Side-chain replacements in an antibody Fv modelled against an AMP-binding enzyme

The target was an AMP-binding enzyme from Lachnospiraceae, possibly a single domain of it.

Target sequence: MLRAHNYNEKYYVYIVDRKKDMINRGGEKIWCTDIEDEIQRIPGVKEVAVAGIPDAVYGEVAAAVVVAHPGTRLSREQIQDELKDRVARYKIPQKILFVDEIPKTPGLKVDKKHIRTMFGG

The starting Fv, heavy chain (HC) and light chain (LC): VH: EVQLVESGGGLVQPGGSLRLSCAASGFTISGAYIHWVRQAPGKGLEWVASIRHSKGYTSYADSVKGRFTISADTSKNTAYLQMNSLRAEDTAVYYCARDRSLGDGYYDDNYDDNYWGQGTLVTVSS VL: DIQMTQSPSSLSASVGDRVTITCRASQSVLISLAWYQQKPGKAPKLLIYSASKLQSGVPSRFSGSRSGTDFTLTISSLQPEDFATYYCQQTFVNGTFGQGTKVEIK

Here is the predicted structure of the unmutated complex.
């Protein structure tokens, strides 16, 4: 069970964020790792991270940051289209950014706070 | 308005060199995928080379590797194809083309987002 | 490199016929497949992008479909102005073309 209290900031980030990384989209629960696993299987995807970002209509929606293999041209539409047969519609990320590297913390973990700011948060 | 204008074609002897230019207006070439595509007289379309300058990405068809170099000068908003060791089979009309946008955040609302220039003729003949 | 195998290389058909042209990619290109029409002396004209999306200004008799790595361009009722050569192009990695299909009106 994930501990709710932080005994130091680094420990808190590793424990709480990873185990509670769920997106609540208008009452629908979305586990980030479920979407990340499906996007990772798409041809041309090198690395992916999914985070919840604020949304005026649904409260929170899924957003993805994707690293493509060099020379591969991926689009938001391609990823969304591939996901239509793999996940429920509400789990499909509404916003996708393509980057050279996924932001990491000093501990080399995905920096979900930084990712949220990349979508204007 | 988006425009691509090729120039630099002409007659050249086998073994010679030629540099083609693709001047872009209405968009910034740095983030776009720019292609050179050629068509020999009476033949089909053949992809030659691609560049995405902002990503440091270039790629070449096997038929031109080691002889042709694609590049871009962002200050002039122009892509280039340097063609060396030219052969008779390189005779073609050379088109510059911009691909549709990637990631939907750049060019996804453009109904004419696949743009081709007018082409420039390269003739390799003794 | 991704090879695009286009067939047939040519066909003859009458006005009003349904015409089907196919392309097969040597590996997955997702939906990154375009169809072009080219008439003599002119640059190619985009008909279909993203495998199945109709380019603005293109008549609705043109359609595209995908099944895995197999792609199809269909002209539901051939018109006299559709006499041309058609090409597929994958745009997933570089931009390789199929060999082309010349459509001749009987």
């Amino acid at each position: 069970m994930l501990r709710a209290h932080n005994y130091n900031e680094k420990y808190y980030v590793y424990i709480v964020d990873r185990k509670k990384d769920m997106i609540n989209r208008g009452g629908e629960k979305i586990w980030c790792t479920d979407i990340e696993d499906e996007i990772q299987r798409i041809p041309g995807v090198k690395e992916v991270a999914v985070a919840g970002i604020p949304d005026a209509v649904y409260g929170e929606v899924a957003a993805a940051v994707v690293v493509a293999h060099p020379g591969t041209r991926l689009s938001r539409e391609q990823i969304q289209d591939e996901l239509k047969d793999r996940v429920a519609r509400y789990k499909i990320p509404q916003k996708i950014l393509f980057v050279d590297e996924i932001p990491k913390t000093p501990g080399l973990k995905v920096d979900k706070k930084h990712i949220r700011t990349m979508f204007g948060g | 308005e988006v425009q691509l204008v090729e120039s630099g074609g002409g007659l050249v002897q086998p073994g010679g060199s030629l540099r083609l230019s693709c001047a872009a207006s209405g968009f910034t070439i740095s983030g776009a995928y720019i292609h050179w595509v050629r068509q020999a007289p009476g033949k089909g379309l053949e992809w030659v080379a691609s560049i995405r300058h902002s990503k440091g990405y270039t790629s070449y068809a096997d038929s031109v590797k080691g002889r042709f170099t694609i590049s871009a000068d962002t200050s002039k908003n122009t892509a280039y194809l340097q063609m060396n060791s030219l052969r008779a089979e390189d005779t073609a009309v050379y088109y510059c083309a911009r691909d549709r946008s990637l990631g939907d955040g750049y060019y996804d609302d453009n109904y004419d987002d696949n743009y081709w220039g007018q082409g420039t003729l390269v003739t390799v003949s003794s | 490199d991704i090879q695009m195998t286009q067939s047939p290389s040519s066909l003859s058909a009458s006005v009003g016929d349904r015409v089907t042209i196919t392309c097969r990619a040597s590996q997955s290109v997702l939906i990154s497949l375009a169809w072009y029409q080219q008439k003599p002396g002119k640059a190619p004209k985009l008909l279909i992008y993203s495998a199945s999306k109709l380019q603005s200004g293109v008549p609705s008799r043109f359609s595209g479909s995908r099944s895995g790595t197999d792609f199809t361009l269909t002209i539901s009722s051939l018109q006299p102005e559709d006499f041309a050569t058609y090409y597929c192009q994958q745009t997933f990695v570089n931009g390789t073309f199929g060999q082309g299909t010349k459509v001749e009106i009987k």

The site comprised the target's loops at I42–G44 and P70–S75, the helical face from R76 to E82, the strand I96–F98, and D100 and M118. Numbering is sequential along each chain, and residues labelled neither HC nor LC are the target's. All structures and changes in binding described here were computed, not measured. Each design was built on the best so far, termed the reference.

The first design combined HC Y33K, LC S28R and LC S32G. HC Y33 had packed on R73, LC S28 had grazed P43, and LC S32 had hydrogen-bonded to Q78. The replacements left a weaker predicted binder. The lysine bonded to the G71 backbone, and the arginine paired with E82 but approached the like-charged R86. These gains apparently did not offset the lost R73 packing, Q78 bond and neighbouring contacts.

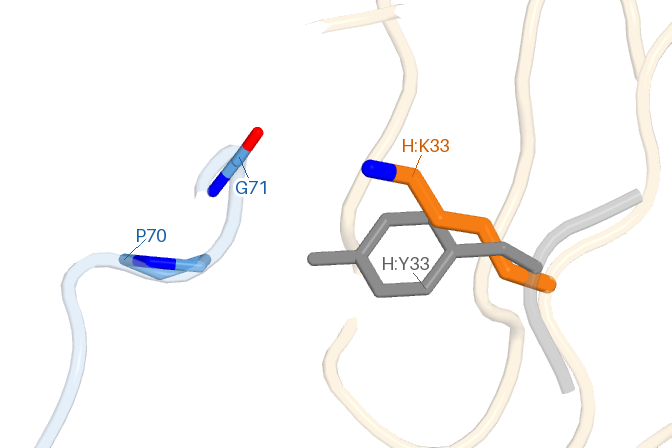
HC Y33K near P70 and G71, with the old side chain gray, the new one orange and target residues blue. Here and below, any dashes link polar atoms that lie close in one sampled model; the text counts only contacts that most of the models share.

HC D104H replaced an aspartate that packed against R76 and formed a salt bridge with it. Predicted affinity stood below that of the reference. The histidine only brushed F98, suggesting that the lost charge pairing mattered.

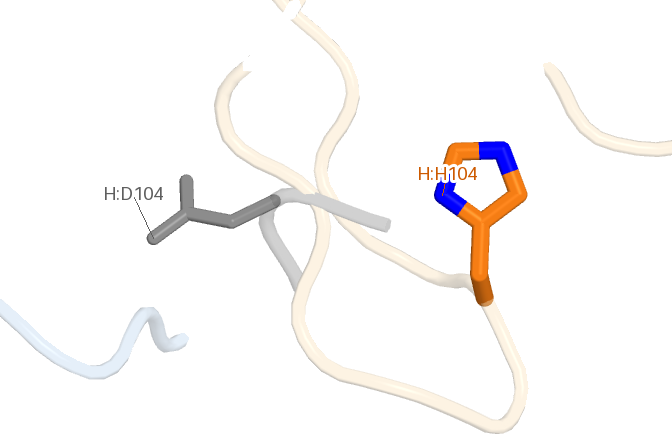
HC D104H, with no target residue close enough to be drawn.

HC L102W, LC S32D and LC T91V altered residues that had, respectively, packed on R73, bonded to Q78 and made a backbone hydrogen bond with R73. This design likely ranked far below the reference as a binder. It could not be placed reliably on the target, and no single replacement could be blamed.

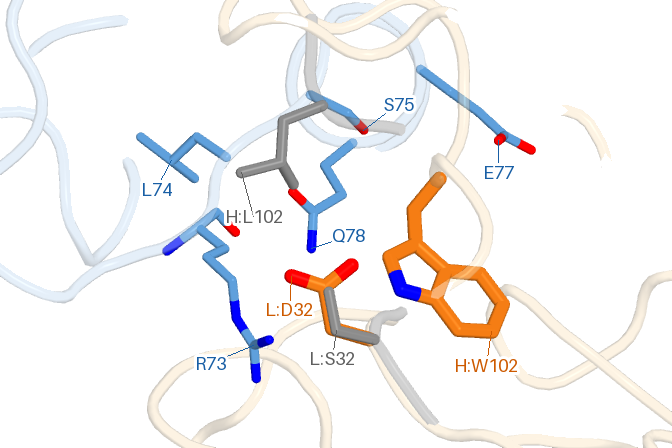
HC L102W and LC S32D overlaid on the earlier pose, with R73, L74, S75, E77 and Q78.

HC R52D reversed the charge of a CDR-H2 residue with no steady target contact. Against the reference, it likely won on binding, and it was carried forward. The aspartate made no steady contact either, although LC S28 now packed on P43. Less positive charge may suit a site containing R73 and R76, but the contacts offered little explanation.

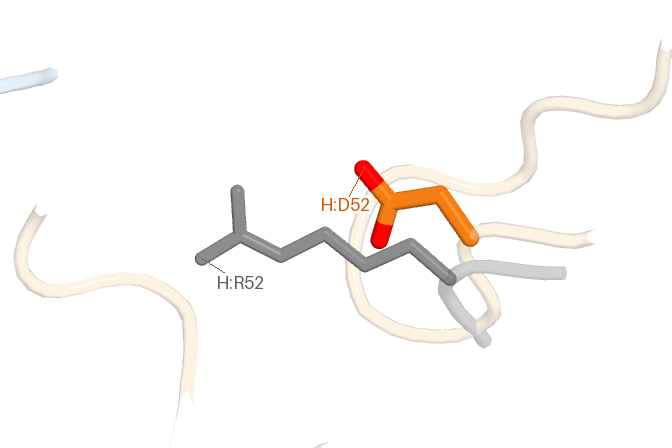
HC R52D, with no target residue within drawing range.

The next design joined HC R100H, HC Y107L and LC L30F. HC R100 had grazed R73, HC Y107 had packed on it, and LC L30 had nestled against I42, P43, Q78 and E82. If these replacements were made, binding would probably be severely compromised. No dependable pose emerged. Phenylalanine may have fitted the leucine's niche poorly, though its effect was not isolated.

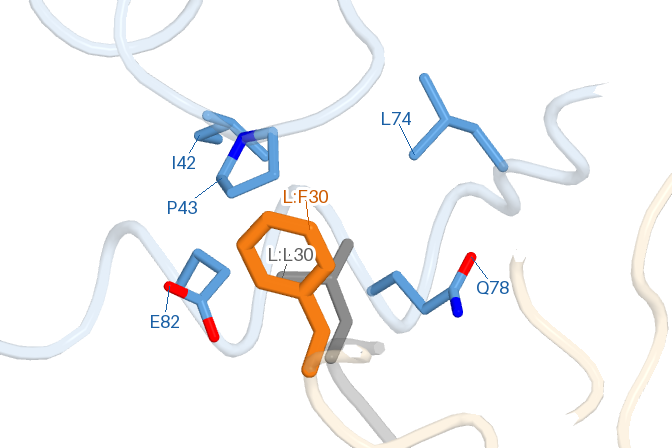
LC L30F overlaid on the earlier pose, with I42, P43, L74, Q78 and E82.

HC Y57D, LC V29S and LC S32L replaced a tyrosine lying on P70 and G71, a valine brushing Q78, and the serine bonded to Q78. They left a much weaker predicted binder, whose placement was uncertain. Leucine cannot supply the serine's side-chain hydrogen bond, nor aspartate the tyrosine's flat surface, so either loss could have contributed.

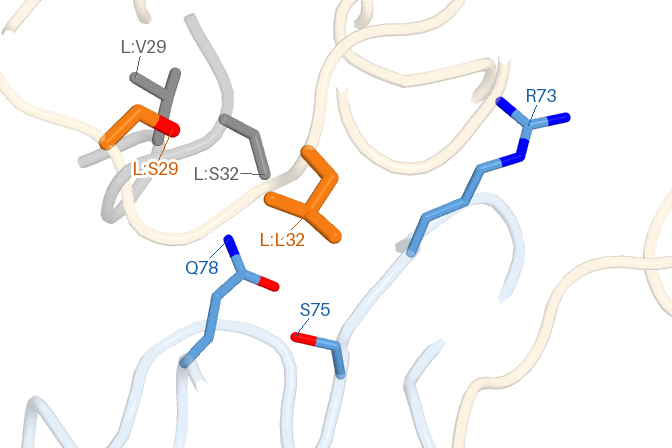
LC S32L and LC V29S with R73, S75 and Q78.

HC Y57H and LC L30I revisited the tyrosine on P70 and G71 and the leucine spanning I42, P43, Q78 and E82. Modelled affinity stood far below that of the reference. Histidine preserved the tyrosine's contacts, whereas isoleucine kept only Q78 and E82. Branching nearer the backbone may have cost it the hydrophobic I42–P43 patch, making it the likelier cause.

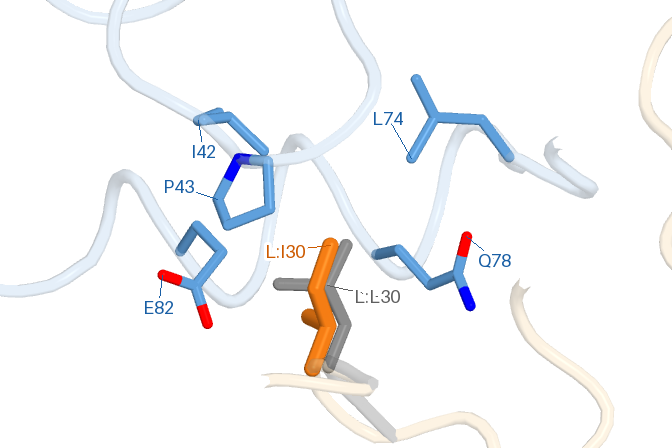
LC L30I with I42, P43, L74, Q78 and E82.

HC Y33A removed the ring that packed on R73. The design likely ranked below the reference as a binder. Alanine made no steady contact, the pose shifted, and HC L102 came to rest on G71. The ring had probably helped hold the Fv in register.

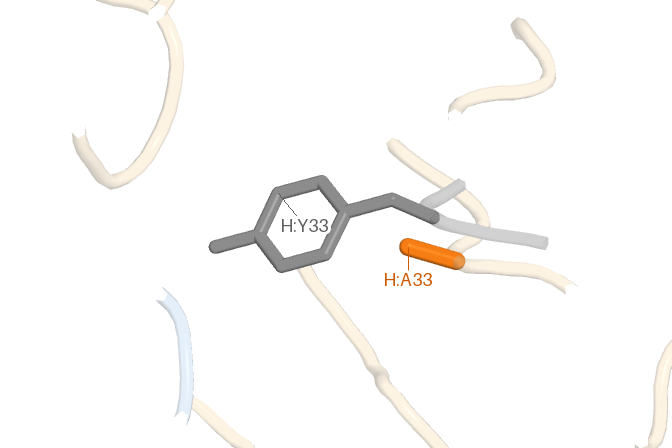
HC Y33A, with the old binder overlaid on the new pose and no target residue near enough to draw.

HC Y33E put an acid in place of the same ring on R73. Against the reference, it likely lost on binding by a wide margin, and no reliable pose was found. Although glutamate can pair with arginine, this position, having also been tried with lysine and alanine, appeared to need an aromatic surface.

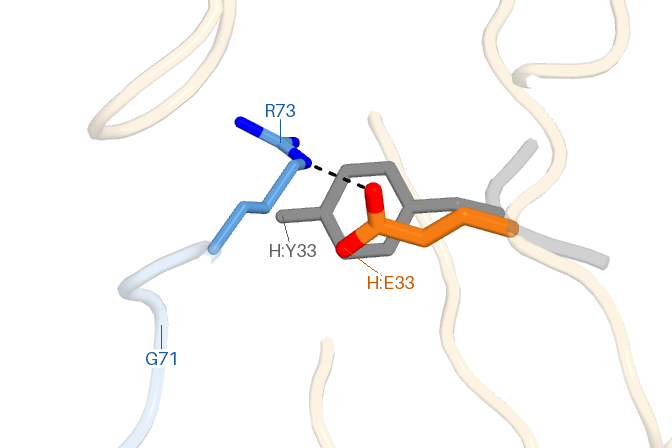
HC Y33E with G71 and R73.

LC L30R, T91S and F92V were made together. The leucine had contacted I42, P43, Q78 and E82, and the threonine had grazed R73. The phenylalanine had packed on P43, T72 and L74 while bonding to R73 backbone to backbone. With these replacements, binding would probably be greatly impaired. The complex could not be modelled with confidence, plausibly because hydrophobic packing around P43 was disturbed from both sides.

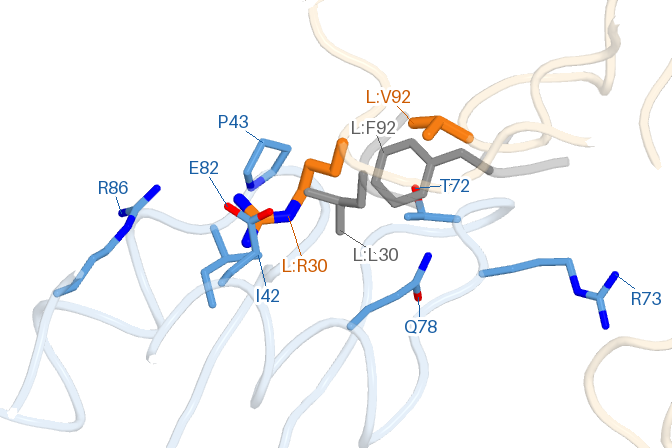
LC L30R and LC F92V overlaid on the earlier pose, with I42, P43, T72, R73, Q78, E82 and R86.

HC N110I and LC I31L replaced an asparagine without steady contact and an isoleucine packed on E77 and Q78. The pair left a stronger predicted binder, which became the reference. The leucine extended the packing to D81 and HC Y106 settled on L97, while LC S28 lost its packing on P43. Leucine's shape may suit the helix better, but an indirect effect of HC I110, itself without steady contact, remained possible.

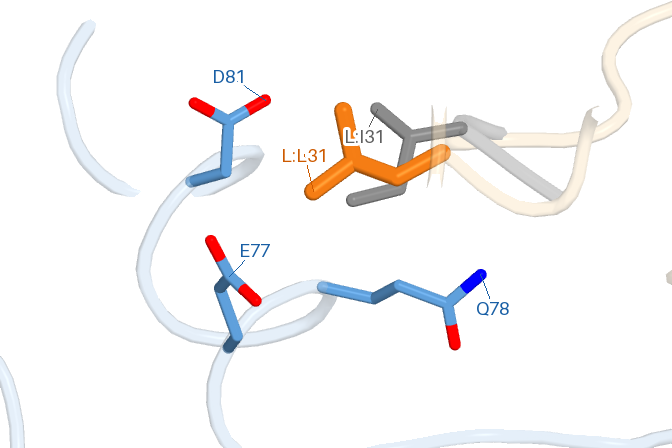
LC I31L with E77, Q78 and D81.

HC R100K and LC S32T were conservative replacements of an arginine making a backbone hydrogen bond with R73 and the serine bonded to Q78. Computed affinity stood far below that of the reference. Lysine kept the backbone bond, but threonine merely brushed R73 and Q78, and LC V93 left T72. The added methyl group may have prevented the close approach that the Q78 bond required.

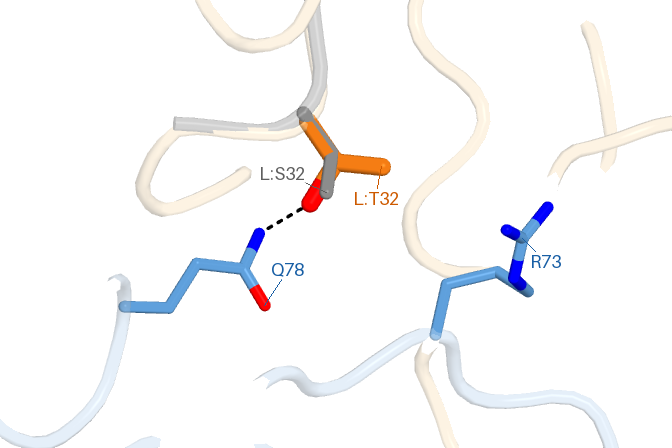
LC S32T with R73 and Q78.

HC Y57Q and LC N94T changed the tyrosine on P70 and G71 and an asparagine grazing G71. The design likely ranked alongside the reference as a binder and was not carried forward. Glutamine bonded to the G71 backbone, threonine still grazed G71, and LC S28 regained P43. The hydrogen bond may have compensated for the lost ring packing.

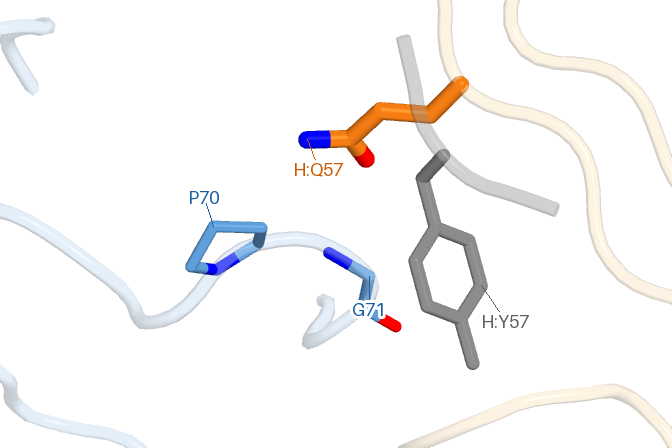
HC Y57Q with P70 and G71.

LC F92Y added a hydroxyl to the ring packed on P43, T72 and L74, whose backbone bonded to that of R73. Against the reference, it likely lost heavily on binding. Tyrosine kept that bond and gained another to the P43 backbone, but no longer packed on L74. LC L30 also lost I42 and P43, and LC V93 lost T72. Accommodating the hydroxyl seemingly prised the hydrophobic cluster apart.

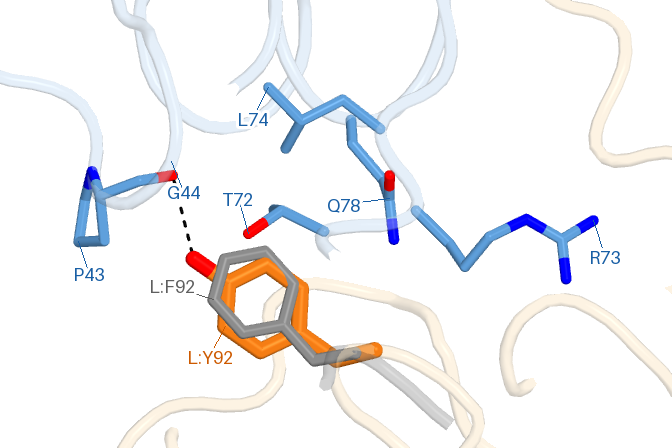
LC F92Y with P43, G44, T72, R73, L74 and Q78.

HC D99V, L102F and Y107K all lay in CDR-H3. The aspartate had formed a salt bridge with R73, the leucine had lightly touched R73, L74, S75 and Q78, and the tyrosine had grazed R76. If these replacements were made, binding would probably be improved, and the design became the reference. Valine and lysine made no steady contact, but phenylalanine packed on R73, L74 and S75. HC D104 gained a backbone-to-backbone bond with F98, HC Y106 bonded to the M118 backbone, and LC S28 packed on P43. A better-seated loop perhaps outweighed the lost salt bridge, though no replacement could be credited alone.

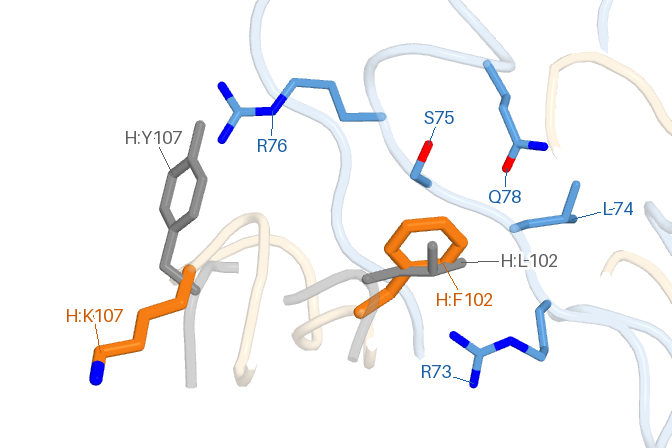
HC L102F and HC Y107K with R73, L74, S75, R76 and Q78.

This design was the best overall, predicted to bind far better than the starting Fv and with a confidently modelled interface. It carried HC R52D, D99V, L102F, Y107K and N110I, together with LC I31L.

Its sequence: VH: EVQLVESGGGLVQPGGSLRLSCAASGFTISGAYIHWVRQAPGKGLEWVASIDHSKGYTSYADSVKGRFTISADTSKNTAYLQMNSLRAEDTAVYYCARVRSFGDGYKDDIYDDNYWGQGTLVTVSS VL: DIQMTQSPSSLSASVGDRVTITCRASQSVLLSLAWYQQKPGKAPKLLIYSASKLQSGVPSRFSGSRSGTDFTLTISSLQPEDFATYYCQQTFVNGTFGQGTKVEIK

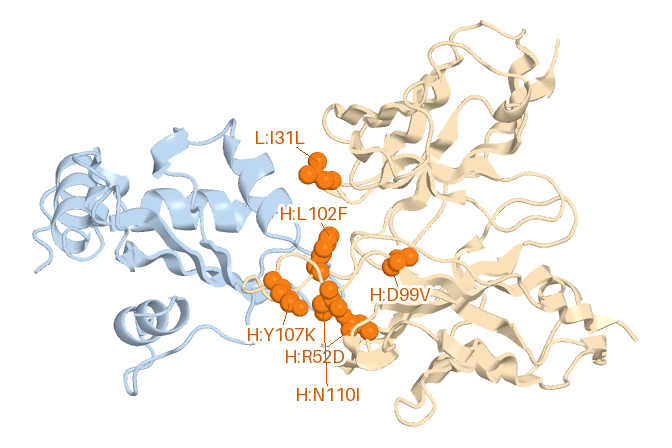
The whole final complex, with the target pale blue, the binder pale orange and side chains differing from the start as orange spheres.

Taken together, the predictions favored enclosing R73 with aromatic side chains, tyrosine at HC 33 and phenylalanine at LC 92 and probably HC 102, supported by backbone hydrogen bonds. They favored leucine at LC 30 against I42 and P43, and leucine at LC 31 and a small serine at LC 32 against the Q78 helix. Charges were complementary at the edges, where LC K53 met E77, LC R66 met D81 and E82, and an HC aspartate met R76 (D104 initially, D108 finally). Aspartate was preferred to arginine at HC 52, while HC 57 appeared to accept either tyrosine or glutamine. The models argued against removing the HC 33 ring, exchanging HC D104 for histidine or adding a hydroxyl at LC 92. On evidence from combined replacements only, they also disfavored altering LC L30 or LC S32, even conservatively.